# Side-chain replacements in a nanobody against ribonuclease VapC

The target was ribonuclease VapC from Alphaproteobacteria.

Target sequence: MIVIDTSAIMAILLDEPEADRCIAAIAGSDILLMSAGTLAETLIVADRRAVGTEAATLIDGLGVEVVPVTPEDARRVAAAYTQWGKGLHPAALNFGDCFGYALARERDCPLLFIGEDFARTDIVSAA

Starting nanobody, numbered sequentially along the chain: EVQLVESGGGLVQAGGSLRLSCVASGITISGHLMAWYRQPPGNERDWVATITDKNTNYADSVKGRFTVSRDNAKNTLYLQMNSLEPEDTATYYCWDFNTMIWGQGTLVTVSS

Structure prediction before any mutation:
């Protein structure tokens, strides 16, 4: 079981050097999770990069379970920002990052991400 | 060189069945994340089915009618298509997420 961050989807879509690691982690996992907040962020980012149709196609093909954001989840996201957020901690998580972080912590499972921000938190990397 | 080659497409009457094959060469597909997509005439490429080591997943429009499978000994991905409808008319592609490679496609035409 792993949670997928926007950065991993974008790495695959744009064929970045880390794409192979992301695909391997996905292929080796039994359950793929994505917060509805992360899905919204991913579709917005991909659309701004002119790959929005490709992103929707890829996400459909991965068969991820999209987890709704309840009021309780929103409180967990806010707490994640207070702990690791931009201007508050060197990890400098932004608003969107906190959805993936909070879900991965709540489900006690790794997060699949690219970059240094999450690496400066206590989250376990899926790659 | 790495190649994916689809076959098994053709003309079939509504209600009929076809089995598509995607033969891989230059790689071993055991353990790969692989999918079937289709492109209806004049439309975008749509997801059909995905196979992983753990699971198979299907688009709602084909669920219960189509089955994805693979034979690692033959290095081949399959799509069994039953109860075909005219809306299933498309070029069918296999996709390997691990190598980022598409096949060339095989045309399926379902007549009423």
């Amino acid at each position: 079981m792993i949670v997928i961050d926007t950065s991993a989807i974008m790495a695959i879509l744009l064929d970045e050097p880390e794409a192979d690691r992301c695909i391997a982690a996905i292929a080796g996992s039994d359950i793929l999770l994505m917060s509805a907040g992360t899905l919204a962020e991913t579709l917005i980012v991909a659309d701004r990069r002119a790959v929005g149709t490709e992103a929707a196609t890829l996400i459909d093909g991965l068969g991820v379970e999209v987890v709704p954001v309840t009021p309780e989840d929103a409180r967990r996201v806010a707490a994640a920002y207070t702990q690791w957020g931009k201007g508050l901690h060197p990890a400098a998580l932004n608003f969107g990052d906190c959805f993936g972080y909070a879900l991965a912590r709540e489900r006690d499972c790794p997060l699949l991400f690219i970059g240094e921000d999450f690496a400066r938190t206590d989250i376990v990397s899926a790659a | 060189e790495v190649q994916l080659v689809e076959s098994g497409g053709g003309l079939v009457q509504a209600g009929g069945s076809l089995r598509l094959s995607c033969v891989a060469s230059g790689i071993t597909i055991s353990g790969h994340l692989m999918a079937w997509y289709r492109q209806p005439p004049g439309n975008e490429r749509d997801w059909v089915a995905t196979i992983t080591d753990k699971n198979t997943n299907y688009a709602d429009s084909v669920k219960g009618r189509f089955t994805v499978s693979r034979d690692n000994a033959k290095n081949t991905l399959y799509l069994q298509m039953n109860s075909l409808e005219p809306e299933d008319t498309a070029t069918y592609y296999c996709w390997d997420f691990n190598t980022m490679i598409w096949g060339q496609g095989t045309l399926v035409t379902v007549s009423s």

All structures and outcomes described here were computed, and none was tested by experiment.

## Trial 1: N98F

Carrying N98F, the binder was predicted to attach to the target less firmly. In CDR3, N98 had only grazed the target's D20 and I23. With phenylalanine there, the binder could not be placed reliably, so no contacts were available to explain the decline.

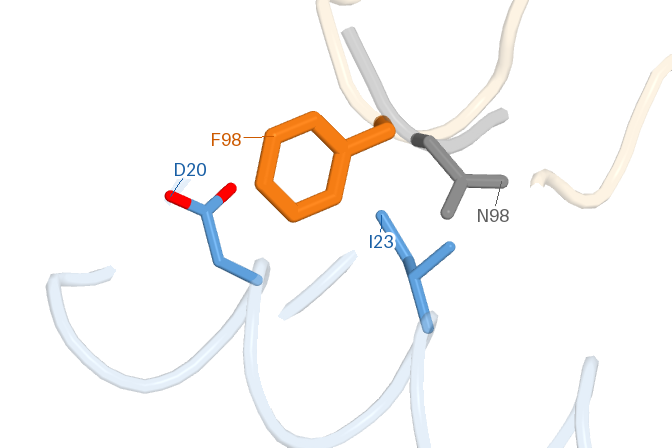
N98F near target D20 and I23, with the old side chain gray, the new one orange and target residues blue. These views use one predicted model apiece and draw its polar contacts as dashes; the text follows the consensus of the predictions, so the two can differ.

## Trial 2: N55S

N55S left predicted binding essentially where it was. The CDR2 asparagine had formed a hydrogen bond to the backbone of target D30, whereas the shorter serine made no lasting contact. That bond apparently contributed little in this setting. The starting design was retained.

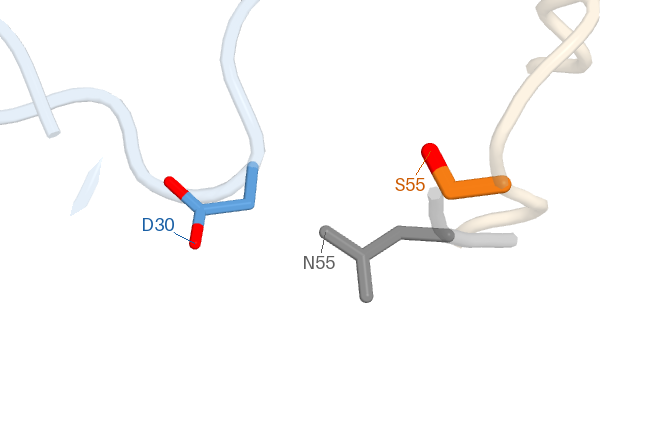
N55S beside target D30.

## Trial 3: F97M

When F97M was introduced, modelled binding held steady. F97, in CDR3, had rested against the target's L58, G61 and L62, and methionine kept only G61. New packing elsewhere may have compensated: binder L33, K54 and W95 met target A27, G28 and T57, respectively. The replacement was not adopted.

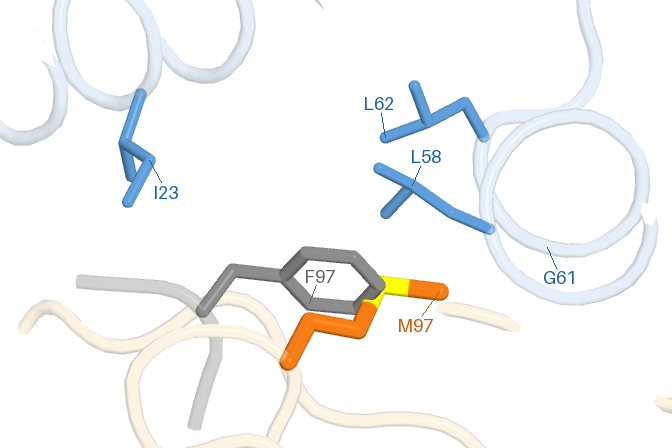
F97M among target I23, L58, G61 and L62.

## Trial 4: K54Y and F97I

K54Y with F97I gave a likely poorer binder than the best design so far. K54, in CDR2, had only skirted the target's G28, S29 and D30, while F97 lay on a hydrophobic patch. The smaller, branched isoleucine may have fitted that patch badly, but the variant had no dependable pose and either replacement could have been responsible.

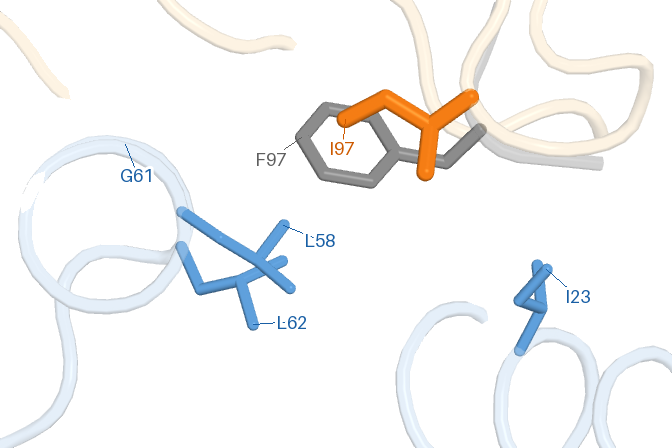
F97I with target I23, L58, G61 and L62.

## Trial 5: T50H

Predicted binding deteriorated after T50H. The CDR2 threonine had hydrogen-bonded to the backbone of target G61, and the histidine variant found no convincing placement. A small hydroxyl-bearing side chain can approach a backbone closely, and an imidazole ring was probably too bulky to do the same here.

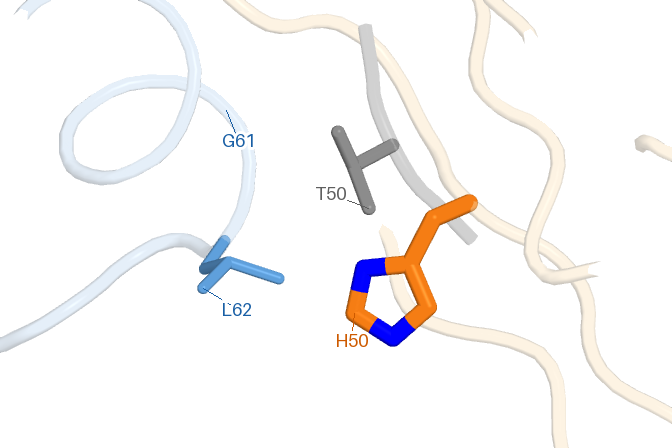
T50H next to target G61 and L62.

## Trial 6: T50L, D53Q and F97A

Carrying T50L, D53Q and F97A, the binder was expected to hold the target less firmly. Leucine could not reproduce T50's hydrogen bond to target G61, and alanine lacked the ring that had covered target L58 and L62. D53, in CDR2, had merely brushed target A27. Both losses were plausible causes, though no reliable pose emerged.

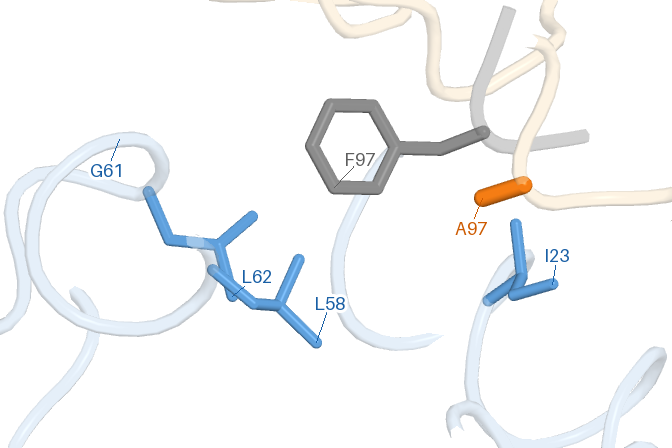
F97A facing target I23, L58, G61 and L62.

## Trial 7: L33R, T50Y and N98Y

Together, L33R, T50Y and N98Y pushed predicted binding downward. L33, in CDR1, had lightly touched the target's I26, A27 and L62, and N98 was similarly peripheral. The variant's position was uncertain. Crowding by tyrosine at binder position 50 would fit the histidine result, but the effects could not be separated.

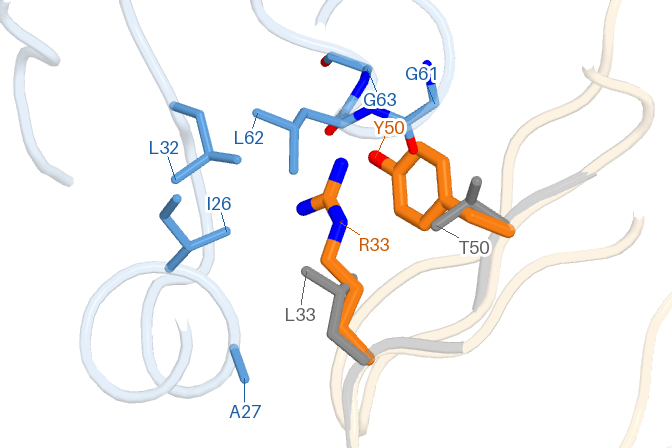
L33R and T50Y laid onto the earlier design's pose, near target I26, A27, L32, G61, L62 and G63.

## Trial 8: N98R

When N98R was introduced, computed binding improved. Where asparagine had hardly reached the target, the long, positively charged arginine formed salt bridges with its D15 and D20 and lay against D20. Charge complementarity probably helped, as may new packing of binder L33, K54 and W95 on target A27, G28 and T57. This became the best design so far.

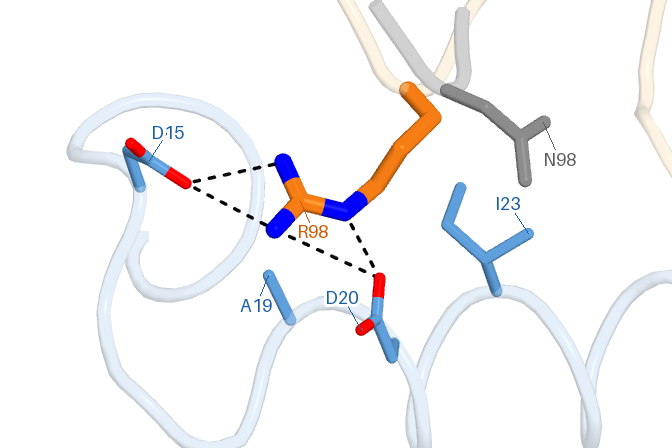
N98R with target D15, A19, D20 and I23, the old binder laid onto the new pose.

## Trial 9: L33Y and K54R

L33Y with K54R made a likely much poorer binder. L33 had been packing against target I26 and A27, and K54 had both touched target G28 and hydrogen-bonded to its backbone. No trustworthy pose remained. Since arginine preserved the lysine's charge, the broad tyrosine ring was the more obvious suspect, although neither was tried alone.

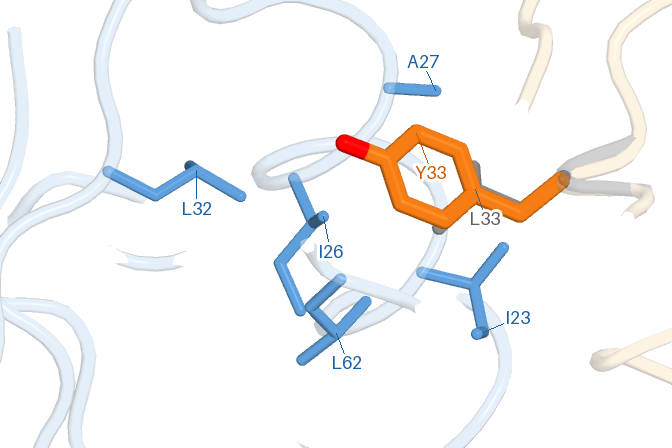
L33Y laid onto the earlier design's pose, near target I23, I26, A27, L32 and L62.

## Trial 10: L33F, N55G and F97K

Modelled binding deteriorated sharply after L33F, N55G and F97K, and the binder could not be positioned with confidence. The replacements put a ring where leucine had met target I26 and A27, removed the side chain bonded to target D30, and brought a charge to the patch around target L58 and L62. Burying lysine among hydrocarbons is costly and may have contributed.

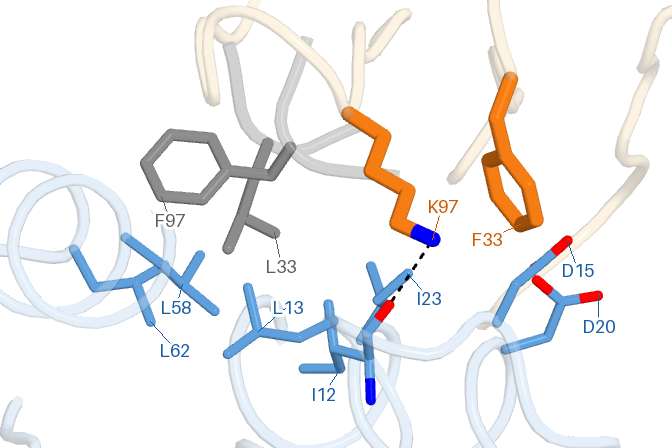
F97K and L33F with target I12, L13, D15, D20, I23, L58 and L62.

## Trial 11: N55L and R98N

Carrying N55L and R98N, the binder was predicted to attach less firmly. Leucine leaned on target D30 but could not hydrogen-bond to it. Asparagine gave up the salt bridges to target D15 and D20 and scarcely reached I23. Binder L33 and W95 also lost packing. The decline was consistent with undoing the earlier gain, so R98 stayed.

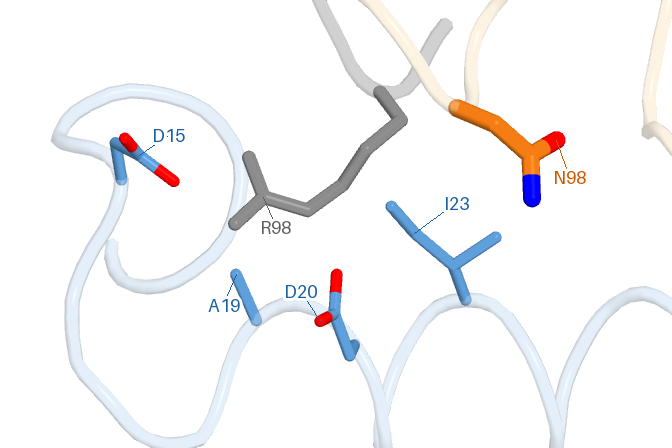
R98N near target D15, A19, D20 and I23.

## Trial 12: N55R

N55R moved predicted binding upward. Asparagine had bonded only to the backbone of target D30. Arginine reached the backbones of the target's I26, S29 and L62 and packed along D30 and L32. Its guanidinium group can donate hydrogen bonds in several directions, which probably suited this cluster of carbonyls and outweighed binder L33's lost packing on target I26 and A27. R55 was carried forward.

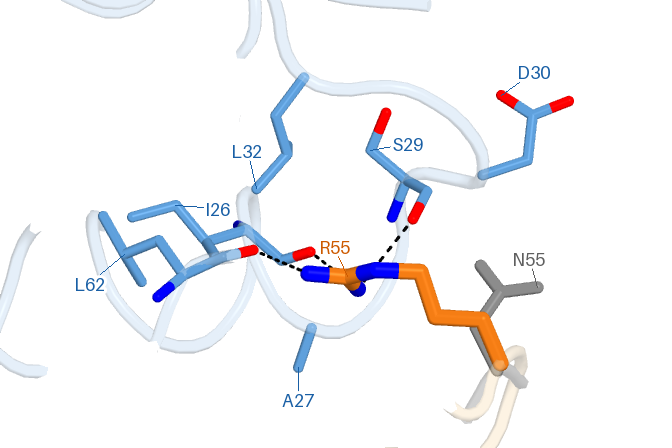
N55R among target I26, A27, S29, D30, L32 and L62.

## Trial 13: T52L, F97I and M100Y

When T52L, F97I and M100Y were introduced, computed binding declined steeply. T52, in CDR2, had touched target A27 and hydrogen-bonded to its backbone. F97 had covered target L58, G61 and L62, and M100, in CDR3, had met target L13. Larger side chains at 52 and 100, or the loss of the ring at 97, might have spoiled the fit, but no credible pose showed which.

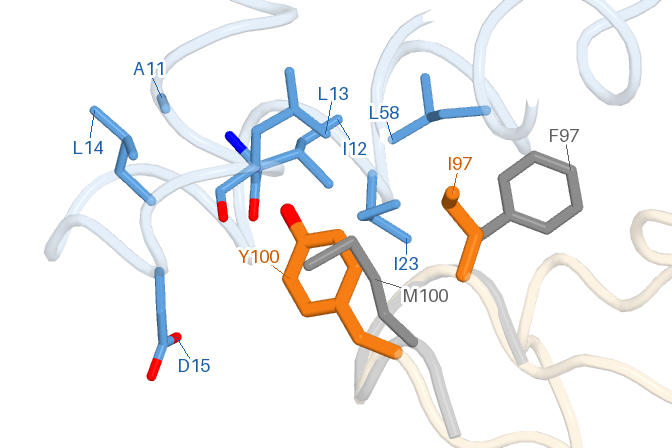
F97I and M100Y laid onto the earlier design's pose, near target I12, L13, I23 and L58.

## Trial 14: R55Y

R55Y yielded a likely far poorer binder. Tyrosine still lay against target D30 but made none of arginine's hydrogen bonds to the target's I26, S29 and L62. Binder T52 also lost its bond to target A27. The result suggested that hydrogen bonding, more than bulk, had made arginine useful here.

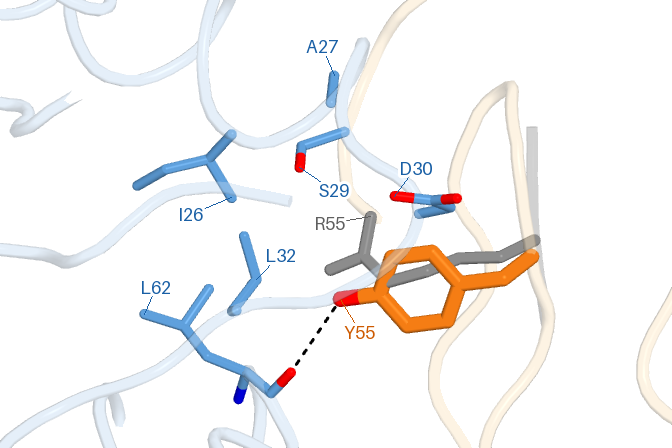
R55Y among target I26, A27, S29, D30, L32 and L62.

## Trial 15: T52A and R98N

Predicted binding improved after T52A and R98N. Alanine kept the packing on target A27 without the hydrogen bond, and asparagine exchanged the salt bridge to target D20 for contact with I23. Binder L33, K54 and N57 gained packing on target A27, D30 and G63, while K54 left target G28 and W95 left T57 and L58.

The smaller residue at 52 may have let the binder settle differently, but neither replacement was isolated. Both were kept, so the salt bridge had proved dispensable in this setting.

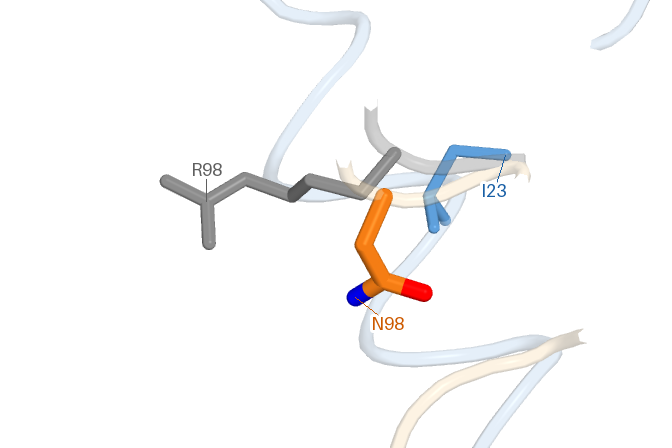
R98N beside target I23, the old binder laid onto the new pose.

## Trial 16: N98F

Carrying N98F, the binder was expected to attach about as firmly as the best design so far. Phenylalanine extended the contact from target I23 to A24 and A27, but binder F97 lost its own contact with I23, perhaps cancelling the gain. The same replacement had been unfavorable in trial 1, so its effect depended on the surrounding design. N98 remained.

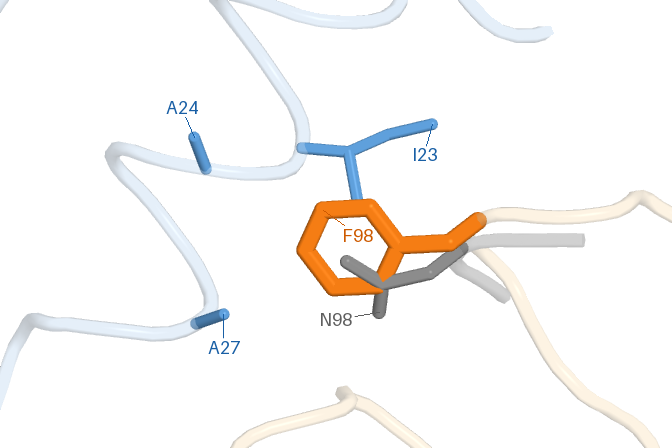
N98F against target I23, A24 and A27.

## Trial 17: A52F, R55L and N57F

A52F, R55L and N57F drove modelled binding far downward, leaving no reliable pose. In CDR2, A52 had sat against target A27, R55 had bonded to the backbones of target I26, S29 and L62, and N57 to that of G63. The new hydrophobic side chains could supply none of those bonds, and the rings may also have caused crowding.

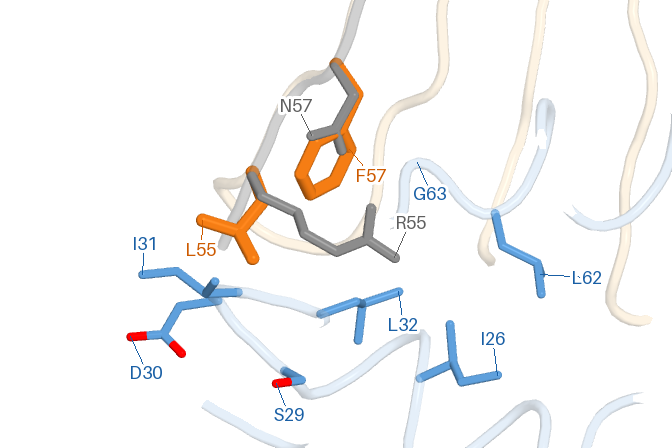
R55L and N57F laid onto the earlier design's pose, near target I26, S29, D30, L32, L62 and G63.

## Trial 18: G31P

When G31P was introduced, predicted binding declined. Glycine and proline at this CDR1 position both made only glancing contact with target A27, and binder D53 even gained a backbone-to-backbone hydrogen bond with A27. The contacts did not explain the result, though proline may have restricted the loop unfavorably.

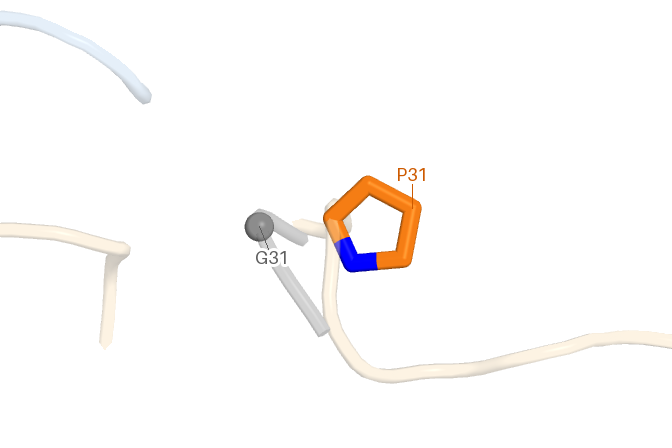
G31P, with no target residue close enough to be drawn.

## Trial 19: I29L, L33R and R55S

I29L, L33R and R55S produced a likely better binder, and all were kept. Binder position 29, in CDR1, made no persistent contact before or after. L33 had packed on target I26 and A27, whereas R33 hydrogen-bonded to the backbones of target S29, D30 and L62 and lay against L32 and L62. S55 gave up R55's wider network and bonded to target D30 alone.

The pose shifted: binder A35 and Y37 gained contact with target G61, while A52, K54 and F97 lost packing on target A27, D30 and G61, respectively. Arginine at 33 appeared to take over much of the role of arginine at 55, although no replacement could be credited individually. L33R had fared differently in trial 7, where T50Y and N98Y accompanied it.

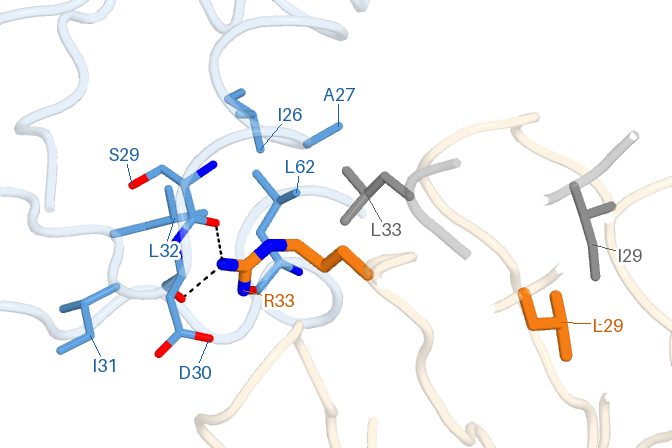
L33R and I29L with target I26, A27, S29, D30, I31, L32 and L62.

## The resulting design and the target's preferences

The best design overall differed from the start by I29L, L33R, T52A and N55S. It was predicted to bind far better, with a confidently modelled interface.

Final sequence: EVQLVESGGGLVQAGGSLRLSCVASGITLSGHRMAWYRQPPGNERDWVATIADKSTNYADSVKGRFTVSRDNAKNTLYLQMNSLEPEDTATYYCWDFNTMIWGQGTLVTVSS

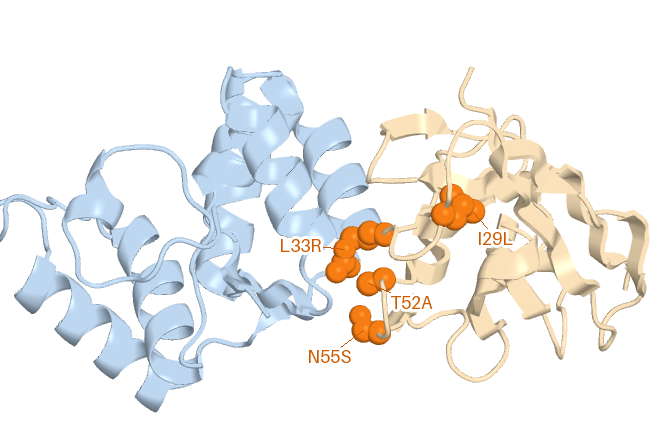
The whole final complex, with the target pale blue, the binder pale orange and side chains that differ from the start as orange spheres.

The predictions favored an arginine reaching the exposed backbone around target S29 and L62, supplied from binder position 55 or, finally, 33. Beside it, the binder's backbone at D53, K54 and S55 hydrogen-bonded to target D30, with the small A52 packed alongside.

They also favored retaining F97 on the hydrophobic surface of target I12, I23, I26, L58 and L62, although methionine was tolerated early on. The target's stretch from T57 to G63 was held by binder A35, T50, N57 and W95 and the framework aromatics Y37 and W47. Y37, W47 and T50 added hydrogen bonds to its backbone.

The predictions disfavored larger residues at binder position 50, proline at 31, and removing the backbone-binding arginine without supplying another. Rings at 33, bulky residues at 52, and isoleucine, alanine or lysine at 97 also appeared only in poorer designs, though always alongside other replacements. A salt bridge from position 98 was helpful in one setting but was not required.